The target was ribonucleases P/MRP protein subunit POP7 from Saccharomyces cerevisiae.

Target sequence: MALKKNTHNKSTKRVTKHPSLKTLTHKQIHTTIFVKSTTPYVSALKRINKFLDSVHKQGSSYVAVLGMGKAVEKTLALGCHFQDQKNKKIEVYTKTIEVLDEVITEGQADIDMESDVEDDDKETQLKKRAVSGVELRIYV

Starting antibody Fv, with heavy chain (HC) and light chain (LC) each numbered sequentially: VH: QVQLVQSGAEVKKPGASVKVSCKASGYTSRRYLINWVRQAPGQGLEWMGDILYVDGIPQYDKKFQGRVTMTRDTSISTAYMELSRLRSDDTAVYYCARLDLIVYFIGGVMVWGQGTTVTVSS VL: DIQMTQSPSFLSASVGDRVTITCRASQGVFFYLAWYQQKPEKAPKRLIYAADDLQSGVPSRFSGSGSGTEFTLTISSLQPEDFATYYCQQESSPPGTFGQGTKLEIK

The two are predicted to dock like this:
């Protein structure tokens, strides 16, 4: 039985997670904050405080904060801050969030990536999957 | 790197319509908000409206309500702005601008098209 | 509609100068204010959103401040590439009105 030798591409795949936004409305754009694992904690606090000051103008009584995967811990820590330090009403909903993975197949992605490679030589693939996440609601 | 490429310059007579296209190159599946902004010669920027790309729901400045239609075709990653019953004061450069809602809502990456010159002459 | 008034309309400054442009709203807009840079014959570029949040990729010499009705864009040390027209825009209530612009000329 002859096994087909798999010619493995030495390409490096990068995955960028994007939450599904199918339910967002124009109103929710101004009352919803997405926290990534790379979002600085202090920056997130600042943004939440800004939104809390204006959320009533958008017809909402709370700011929604979304965190997925690695960002869940940071999102919950933000919730604890507003509950403990700011005495805000907090609700936490655990969610399975559909995400779109942007998978970019790059050529030889070792060390010094050549930045002049034309974009049409790259392949972008989108794959749906479910990711555990939280929706934190911070009430005025 | 995402680029927005707009349709070419147009010359129109008063009373006609113009449909400007705005095509995204590169990543085409991200949910985003498409703004339409125009600029008359020697003048400032004027917001016309926006459209949620995913569901095609627009909102318009009341100044243009009834004359403007904003749509999109997700199969070709293209948004459209159509302005009808043109008059000479509609002469302007028309821009599309895309806000990437997936990364960071109000503060997402914003990319602008190169602009489309529409000239309305009698 | 909320009127946005920029001051000054024209500004001439030297490389290295600290430059301040102000924007006043006719009604309170909270923090829903953005600043844009537009170079001749180019599309605008957003510099600042939410009054004081710097857009990714924008040099740190740009900063924004203010809330409510008065806002300021500051360039801490003017560079030759900062020759442009600057606009504020309120995003609190549709229509998202722009200021009339501030043309910055570099001596």
């Amino acid at each position: 039985m002859a096994l087909k030798k798999n010619t493995h591409n030495k390409s490096t795949k990068r995955v960028t997670k994007h939450p599904s936004l199918k339910t967002l409305t124009h109103k929710q754009i101004h009352t919803t904050i997405f926290v990534k694992s790379t979002t600085p904690y202090v920056s997130a606090l600042k943004r939440i405080n800004k939104f809390l000051d204006s959320v009533h103008k958008q017809g909402s009584s709370y700011v929604a904060v979304l965190g997925m995967g690695k960002a869940v811990e940071k999102t919950l820590a933000l919730g604890c801050h507003f509950q403990d330090q700011k005495n805000k009403k907090i609700e936490v909903y655990t969610k399975t969030i559909e995400v779109l993975d942007e998978v970019i197949t790059e050529g030889q992605a070792d060390i010094d990536m050549e930045s002049d490679v034309e974009d049409d030589d790259k392949e972008t693939q989108l794959k749906k999957r479910a990711v555990s996440g939280v929706e934190l609601r911070i009430y005025v | 790197q995402v680029q927005l490429v707009q349709s070419g310059a147009e010359v129109k007579k008063p009373g006609a319509s113009v449909k400007v296209s705005c095509k995204a190159s590169g990543y085409t599946s991200r949910r985003y908000l498409i703004n339409w902004v125009r600029q008359a010669p020697g003048q400032g920027l004027e917001w016309m409206g926006d459209i949620l790309y995913v569901d095609g729901i627009p909102q318009y400045d009341k100044k243009f309500q009834g004359r403007v239609t904003m749509t999109r075709d997700t199969s070709i990653s293209t948004a459209y702005m159509e302005l009808s019953r043109l008059r000479s004061d509609d002469t302007a450069v028309y821009y599309c601008a895309r806000l990437d809602l997936i990364v960071y809502f109000i503060g997402g990456v914003m990319v602008w098209g190169q602009g489309t010159t529409v000239t309305v002459s009698s | 509609d909320i009127q946005m008034t920029q001051s000054p309309s024209f500004l001439s400054a030297s490389v290295g100068d600290r430059v301040t442009i102000t924007c006043r709203a006719s009604q309170g807009v909270f923090f829903y204010l953005a600043w844009y840079q537009q170079k001749p014959e180019k599309a605008p570029k957003r510099l600042i959103y939410a009054a004081d949040d710097l857009q990714s990729g924008v040099p740190s010499r740009f900063s924004g401040s203010g809330s409510g009705t008065e806002f300021t864009l500051t360039i801490s040390s003017l560079q030759p590439e900062d020759f442009a027209t600057y606009y504020c825009q309120q995003e609190s209530s549709p229509p998202g009105t722009f200021g009339q612009g501030t043309k910055l000329e570099i001596k």

All structures and binding outcomes here were computed, with no affinity measurements behind them.

The first mutant carried Q to R at HC position 59, I to N at HC position 106 and F to L at LC position 30. Predicted binding stayed about level. These sites lay in CDR-H2, CDR-H3 and CDR-L1, but neither version could be placed reliably on the target, so no contacts could be compared. The starting sequence remained the working design.

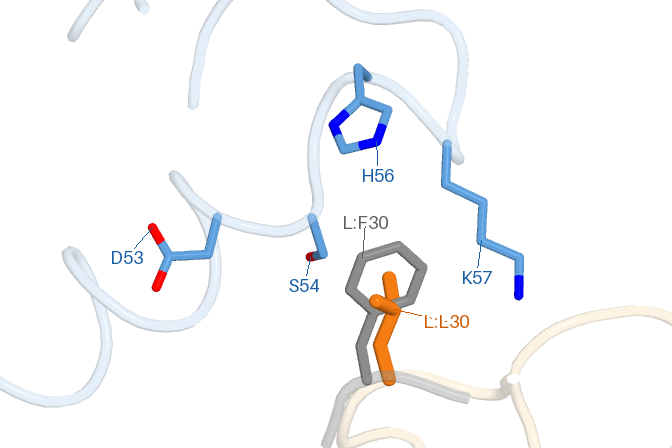
F to L at LC position 30, with the old side chain gray, the new one orange and target D53, S54, H56 and K57 blue. The close-ups each come from a single predicted structure, whose polar contacts are dashed; the text follows the consensus of the predictions, so the two can differ.

Next came F to Y at LC position 30 and Y to M at LC position 32, which the calculations indicated favored complex formation. A credible pose now emerged, with CDR-L1 resting LC Y30 against target D53, S54 and K57, and LC M32 against target H30. Tyrosine plausibly suited that polar helical surface, and flexible methionine could adapt to a histidine ring, though neither was tested alone. Both entered the working design.

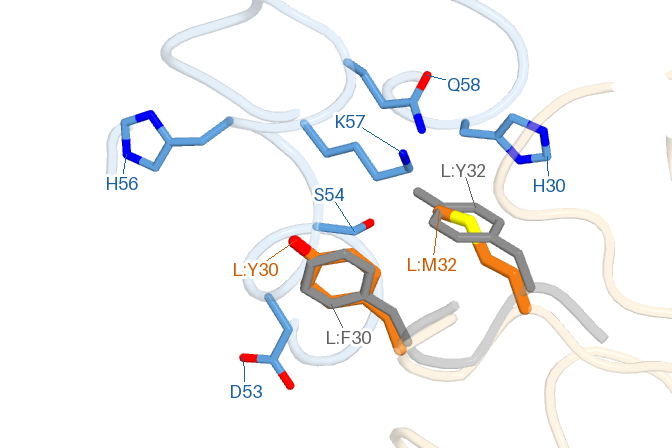
F to Y at LC position 30 and Y to M at LC position 32, with target H30, D53, S54 and K57.

With R to I at HC position 31, modelled binding stayed put. In CDR-H1, the arginine had hydrogen-bonded to the backbone of target K22 and lain against K22 and L24. Isoleucine gave up the bond but added contact with target L21. As the pose shifted, HC R30 gained a salt bridge to target E102 while HC D50 lost its hydrogen bond to target H26. The trades apparently cancelled, and the substitution was dropped.

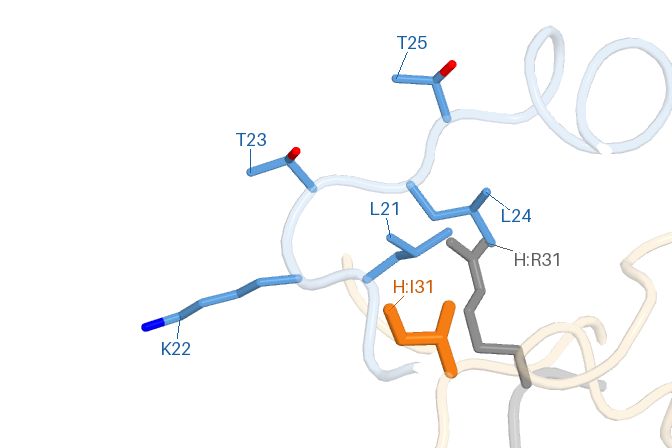
R to I at HC position 31, beside target L21 through T25.

The mutant with V to W at HC position 54, set against the working design, was a stronger predicted binder. Valine in CDR-H2 had only grazed target T23, whereas tryptophan packed against target L24. The larger ring probably bridged a gap to this target loop and buried nonpolar surface. It was kept.

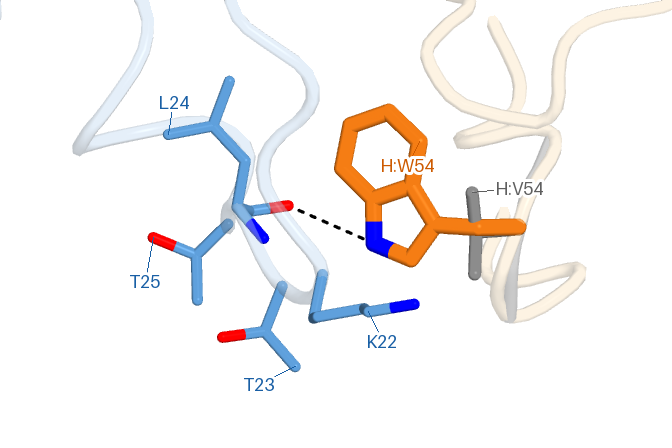
V to W at HC position 54 near target K22 through T25, with the old binder overlaid on the new pose.

Combining F to I at HC position 105, M to N at LC position 32 and S to R at LC position 56 gave a binder predicted to be on par with the working design. In a shifted pose, HC residue 105 in CDR-H3 kept target I33 but exchanged L24, T32 and F34 for T39, S43, A44 and R47. LC N32 lost the contact with target H30 and merely brushed S54. LC R56 formed salt bridges to target D112 and E114, where serine had made no lasting contact. Lost packing, including HC L33 against target I29, may have offset these gains. None was retained.

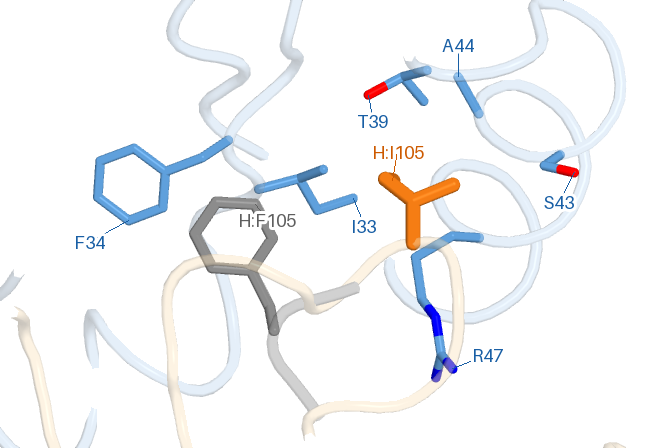
F to I at HC position 105 among target I33, F34, T39, S43, A44 and R47, with the old binder overlaid on the new pose.

Under I to E at HC position 102, interaction with the target was predicted to be favored. This CDR-H3 isoleucine had packed against target H18 and P19, while glutamate only skimmed H18 and F34. Elsewhere, HC Y27 met target K17 and HC I106 left target H30. The contacts did not explain the gain, although a negative charge may have suited this lysine-rich region. The glutamate was carried forward.

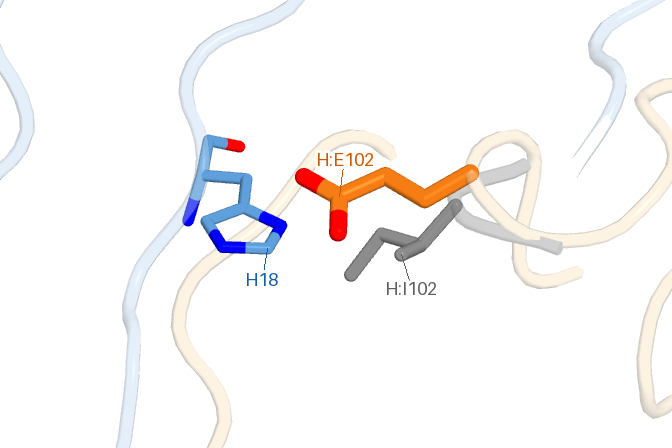
I to E at HC position 102 near target H18, with the old binder overlaid on the new pose.

Given R to T at HC position 30 and F to G at HC position 105, computed binding stayed roughly level. Threonine lost the arginine's faint contact with target H18, and glycine replaced packing against target I33 with a light touch on F34. The pose moved, and HC E102 gained a hydrogen bond to the backbone of target S20, but LC D52 lost its salt bridge to target K46. The working design was unchanged.

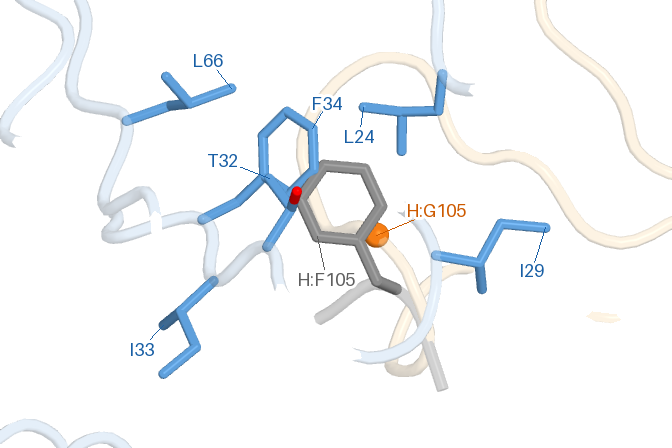
F to G at HC position 105, with target L24, I29, T32, I33, F34 and L66.

The same pair, R to T at HC position 30 and F to G at HC position 105, was then joined by Y to E at LC position 49. The calculations indicated that this set favored complex formation. HC T30 now lay against target H18, while HC G105 made no stable contact. Neither did LC E49, a framework residue whose tyrosine predecessor had hydrogen-bonded to target R47. Because the pair alone had been neutral, LC E49 made the difference in this background. It probably acted indirectly, since the shifted pose let HC E102 pack against target F34 and form a salt bridge with K36. All three were kept.

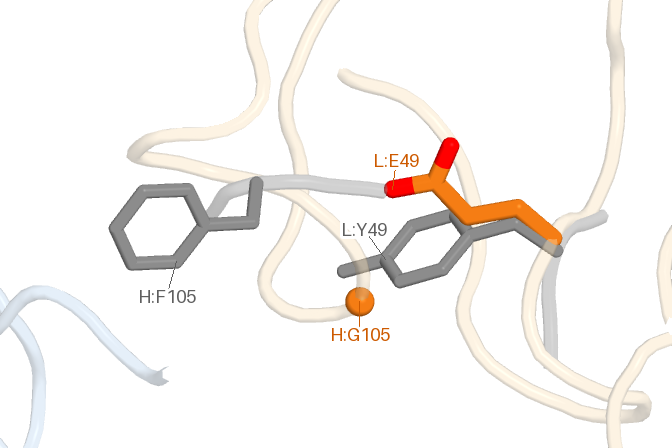
F to G at HC position 105 and Y to E at LC position 49, with the old binder overlaid on the new pose and no target residue close enough to draw.

D to N at HC position 50 with Y to T at HC position 104 gave an expected affinity similar to the working design's. HC N50 preserved the hydrogen bond to target H26, suggesting that the bond needed no charge. HC Y104 had engaged target H30, F51 and, through its own backbone, R47, whereas threonine settled against target T38 and T39. New contacts between HC R31 and target H18 may have helped compensate. Neither substitution was adopted.

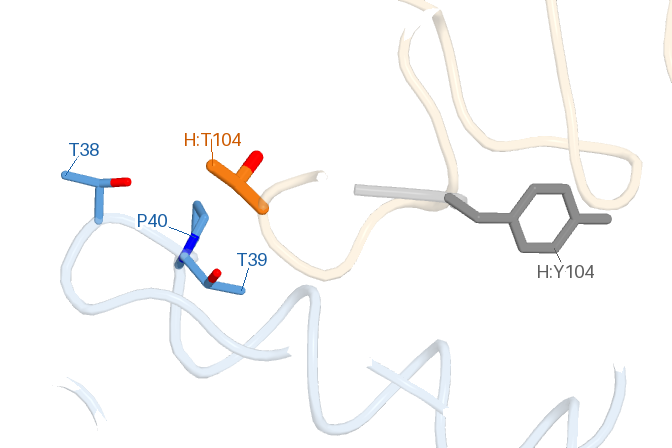
Y to T at HC position 104 near target T38, T39 and P40, with the old binder overlaid on the new pose.

The mutant with R to N at HC position 31 was modelled as a stronger binder than the working design. Arginine had hydrogen-bonded to the backbone of target P19 and leaned on S20 and F34. Asparagine instead bonded to target S20 and the backbone of K22 and L24, and HC E102 also gained a bond to target S20. A short amide that both donates and accepts hydrogen bonds seemed to fit this loop in a way that arginine, or the isoleucine tried earlier, could not. It joined the working design.

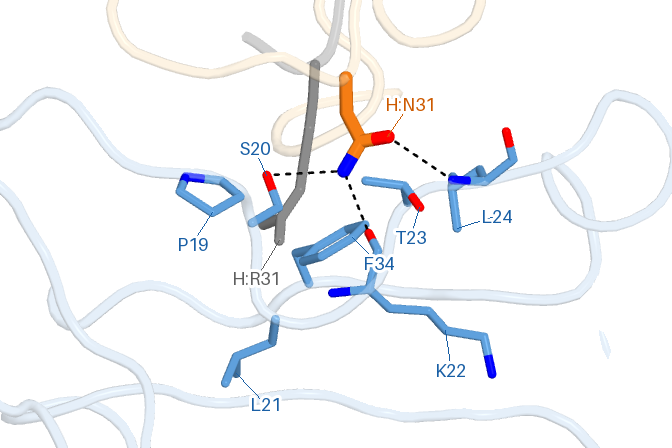
R to N at HC position 31, with target P19 through L24 and F34.

With I to Y at HC position 57 and Q to D at HC position 59, the interaction was predicted to be essentially unaffected. Before and after, HC residue 57 hardly reached target H26 and HC residue 59 rested against it, so this part of CDR-H2 appeared tolerant. Added contacts between LC Y30 and target H56 brought no clear benefit, and both substitutions were set aside.

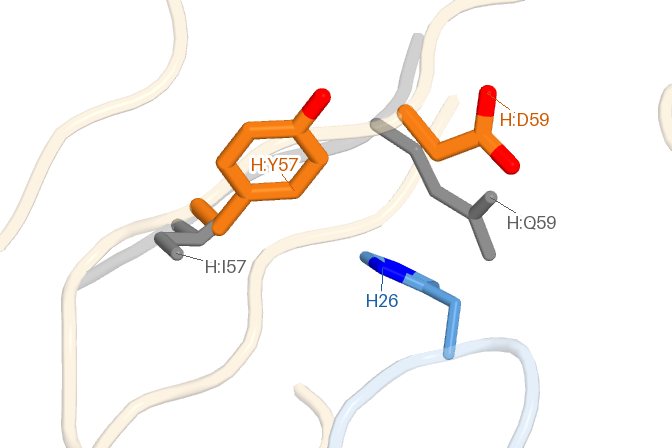
I to Y at HC position 57 and Q to D at HC position 59, beside target H26.

Given N to I at HC position 31, L to K at HC position 33 and G to Y at HC position 105, predicted binding dropped sharply. HC I31 touched target F34 but could not reproduce the hydrogen bonds to S20, K22 and L24. HC K33 lost leucine's hydrophobic contact with target I29. HC Y105 only grazed target R47, to which the glycine backbone had by then been hydrogen-bonded. Each loss could have contributed, and their shares could not be separated. The mutant was discarded.

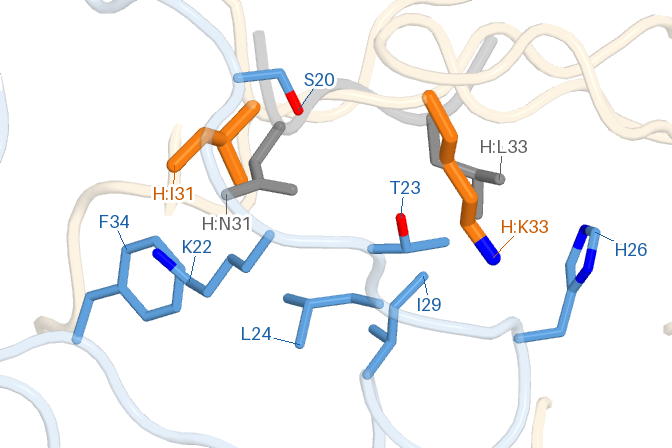
N to I at HC position 31 and L to K at HC position 33, with target S20, K22, L24, I29 and F34.

For M to E at HC position 110 with G to Y at LC position 96, the calculations indicated a neutral effect on complex formation. These CDR-H3 and CDR-L3 sites made no persistent target contact in either form, which probably explained why such different side chains were tolerated. Neither was carried forward.

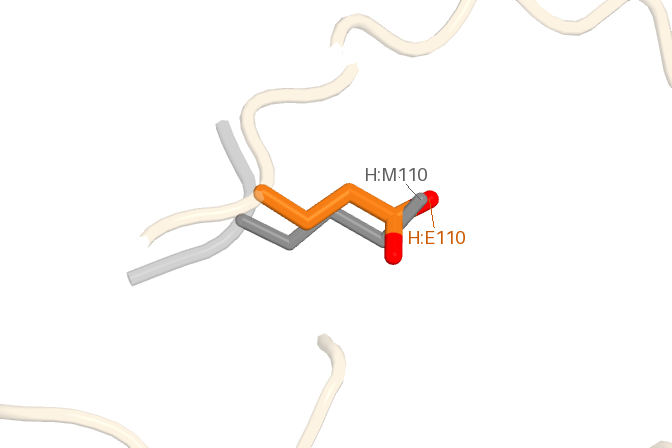
M to E at HC position 110, with no target residue near enough to show.

On changing D to Y at HC position 50, computed binding went down. Tyrosine still hydrogen-bonded to target H26 and added packing against H26 and I29. However, HC Q59 lost target H26, and HC N31 lost its bonds to target S20 and the L24 backbone. The bulky ring may have gained local contact at its neighbors' expense, whereas the smaller asparagine had been tolerated. Aspartate stayed.

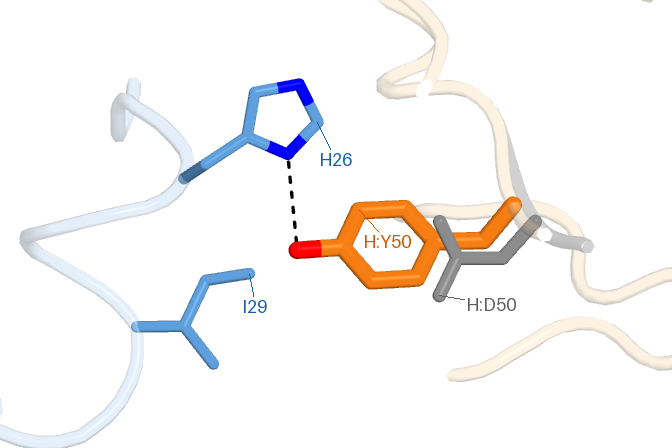
D to Y at HC position 50, with target H26 and I29.

With L to W at HC position 101, A to Y at LC position 50 and D to W at LC position 53, predicted binding stayed about where it was. HC W101 kept target L24 and I29 and added F34. LC Y50 kept a backbone hydrogen bond to target K50 and added contacts with H30, R47 and F51. LC W53, however, traded salt bridges with target K46, R47 and K50 for packing against S43 and K46, and HC N31 lost some hydrogen bonds. The extra aromatic contact seemingly just balanced the polar losses, so the working design stood.

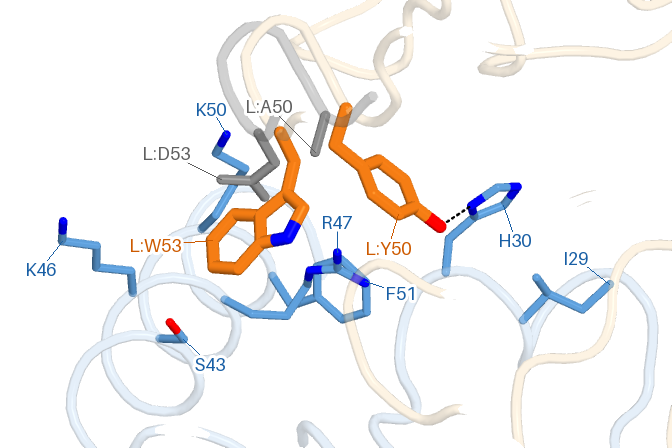
A to Y at LC position 50 and D to W at LC position 53, with target H30, S43, K46, R47, K50 and F51.

The best design overall carried HC T30, N31, W54, E102 and G105 with LC Y30, M32 and E49. It had a confidently modelled interface and was predicted to bind far better than the start.

Final sequence: VH: QVQLVQSGAEVKKPGASVKVSCKASGYTSTNYLINWVRQAPGQGLEWMGDILYWDGIPQYDKKFQGRVTMTRDTSISTAYMELSRLRSDDTAVYYCARLDLEVYGIGGVMVWGQGTTVTVSS VL: DIQMTQSPSFLSASVGDRVTITCRASQGVYFMLAWYQQKPEKAPKRLIEAADDLQSGVPSRFSGSGSGTEFTLTISSLQPEDFATYYCQQESSPPGTFGQGTKLEIK

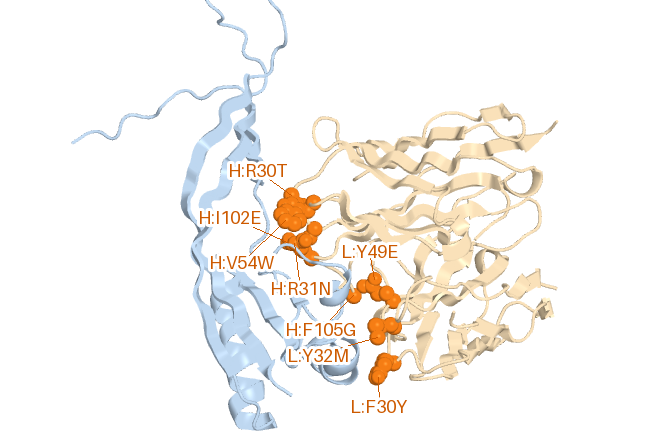
The final complex, with the target pale blue, the binder pale orange and side chains that differ from the start as orange spheres.

Taken together, the predictions favored polar partners for the target's S20 to L24 loop and nearby K36: a short amide at HC position 31 and a carboxylate at HC position 102. Beside them, they favored a large aromatic at HC position 54 against target T23. Hydrophobic side chains at HC positions 33 and 101 covered target I29, and a compact hydrogen-bonding residue at HC position 50 suited target H26.

Along the target's helical surface, the favored design placed HC Y104, LC F31 and LC M32 around target H30, and LC Y30 against target D53, S54 and K57. Acidic LC D52 and D53 met the basic patch of target K46, R47 and K50, and the backbone of HC G105 also bonded to target R47. Glutamate was preferred to tyrosine at LC position 49 despite making no steady contact. The predictions argued against bulk at HC position 50, and most strongly against jointly replacing the amide, leucine and glycine at HC positions 31, 33 and 105. Added aromatic packing brought no predicted gain when it cost the hydrogen bonds around HC N31.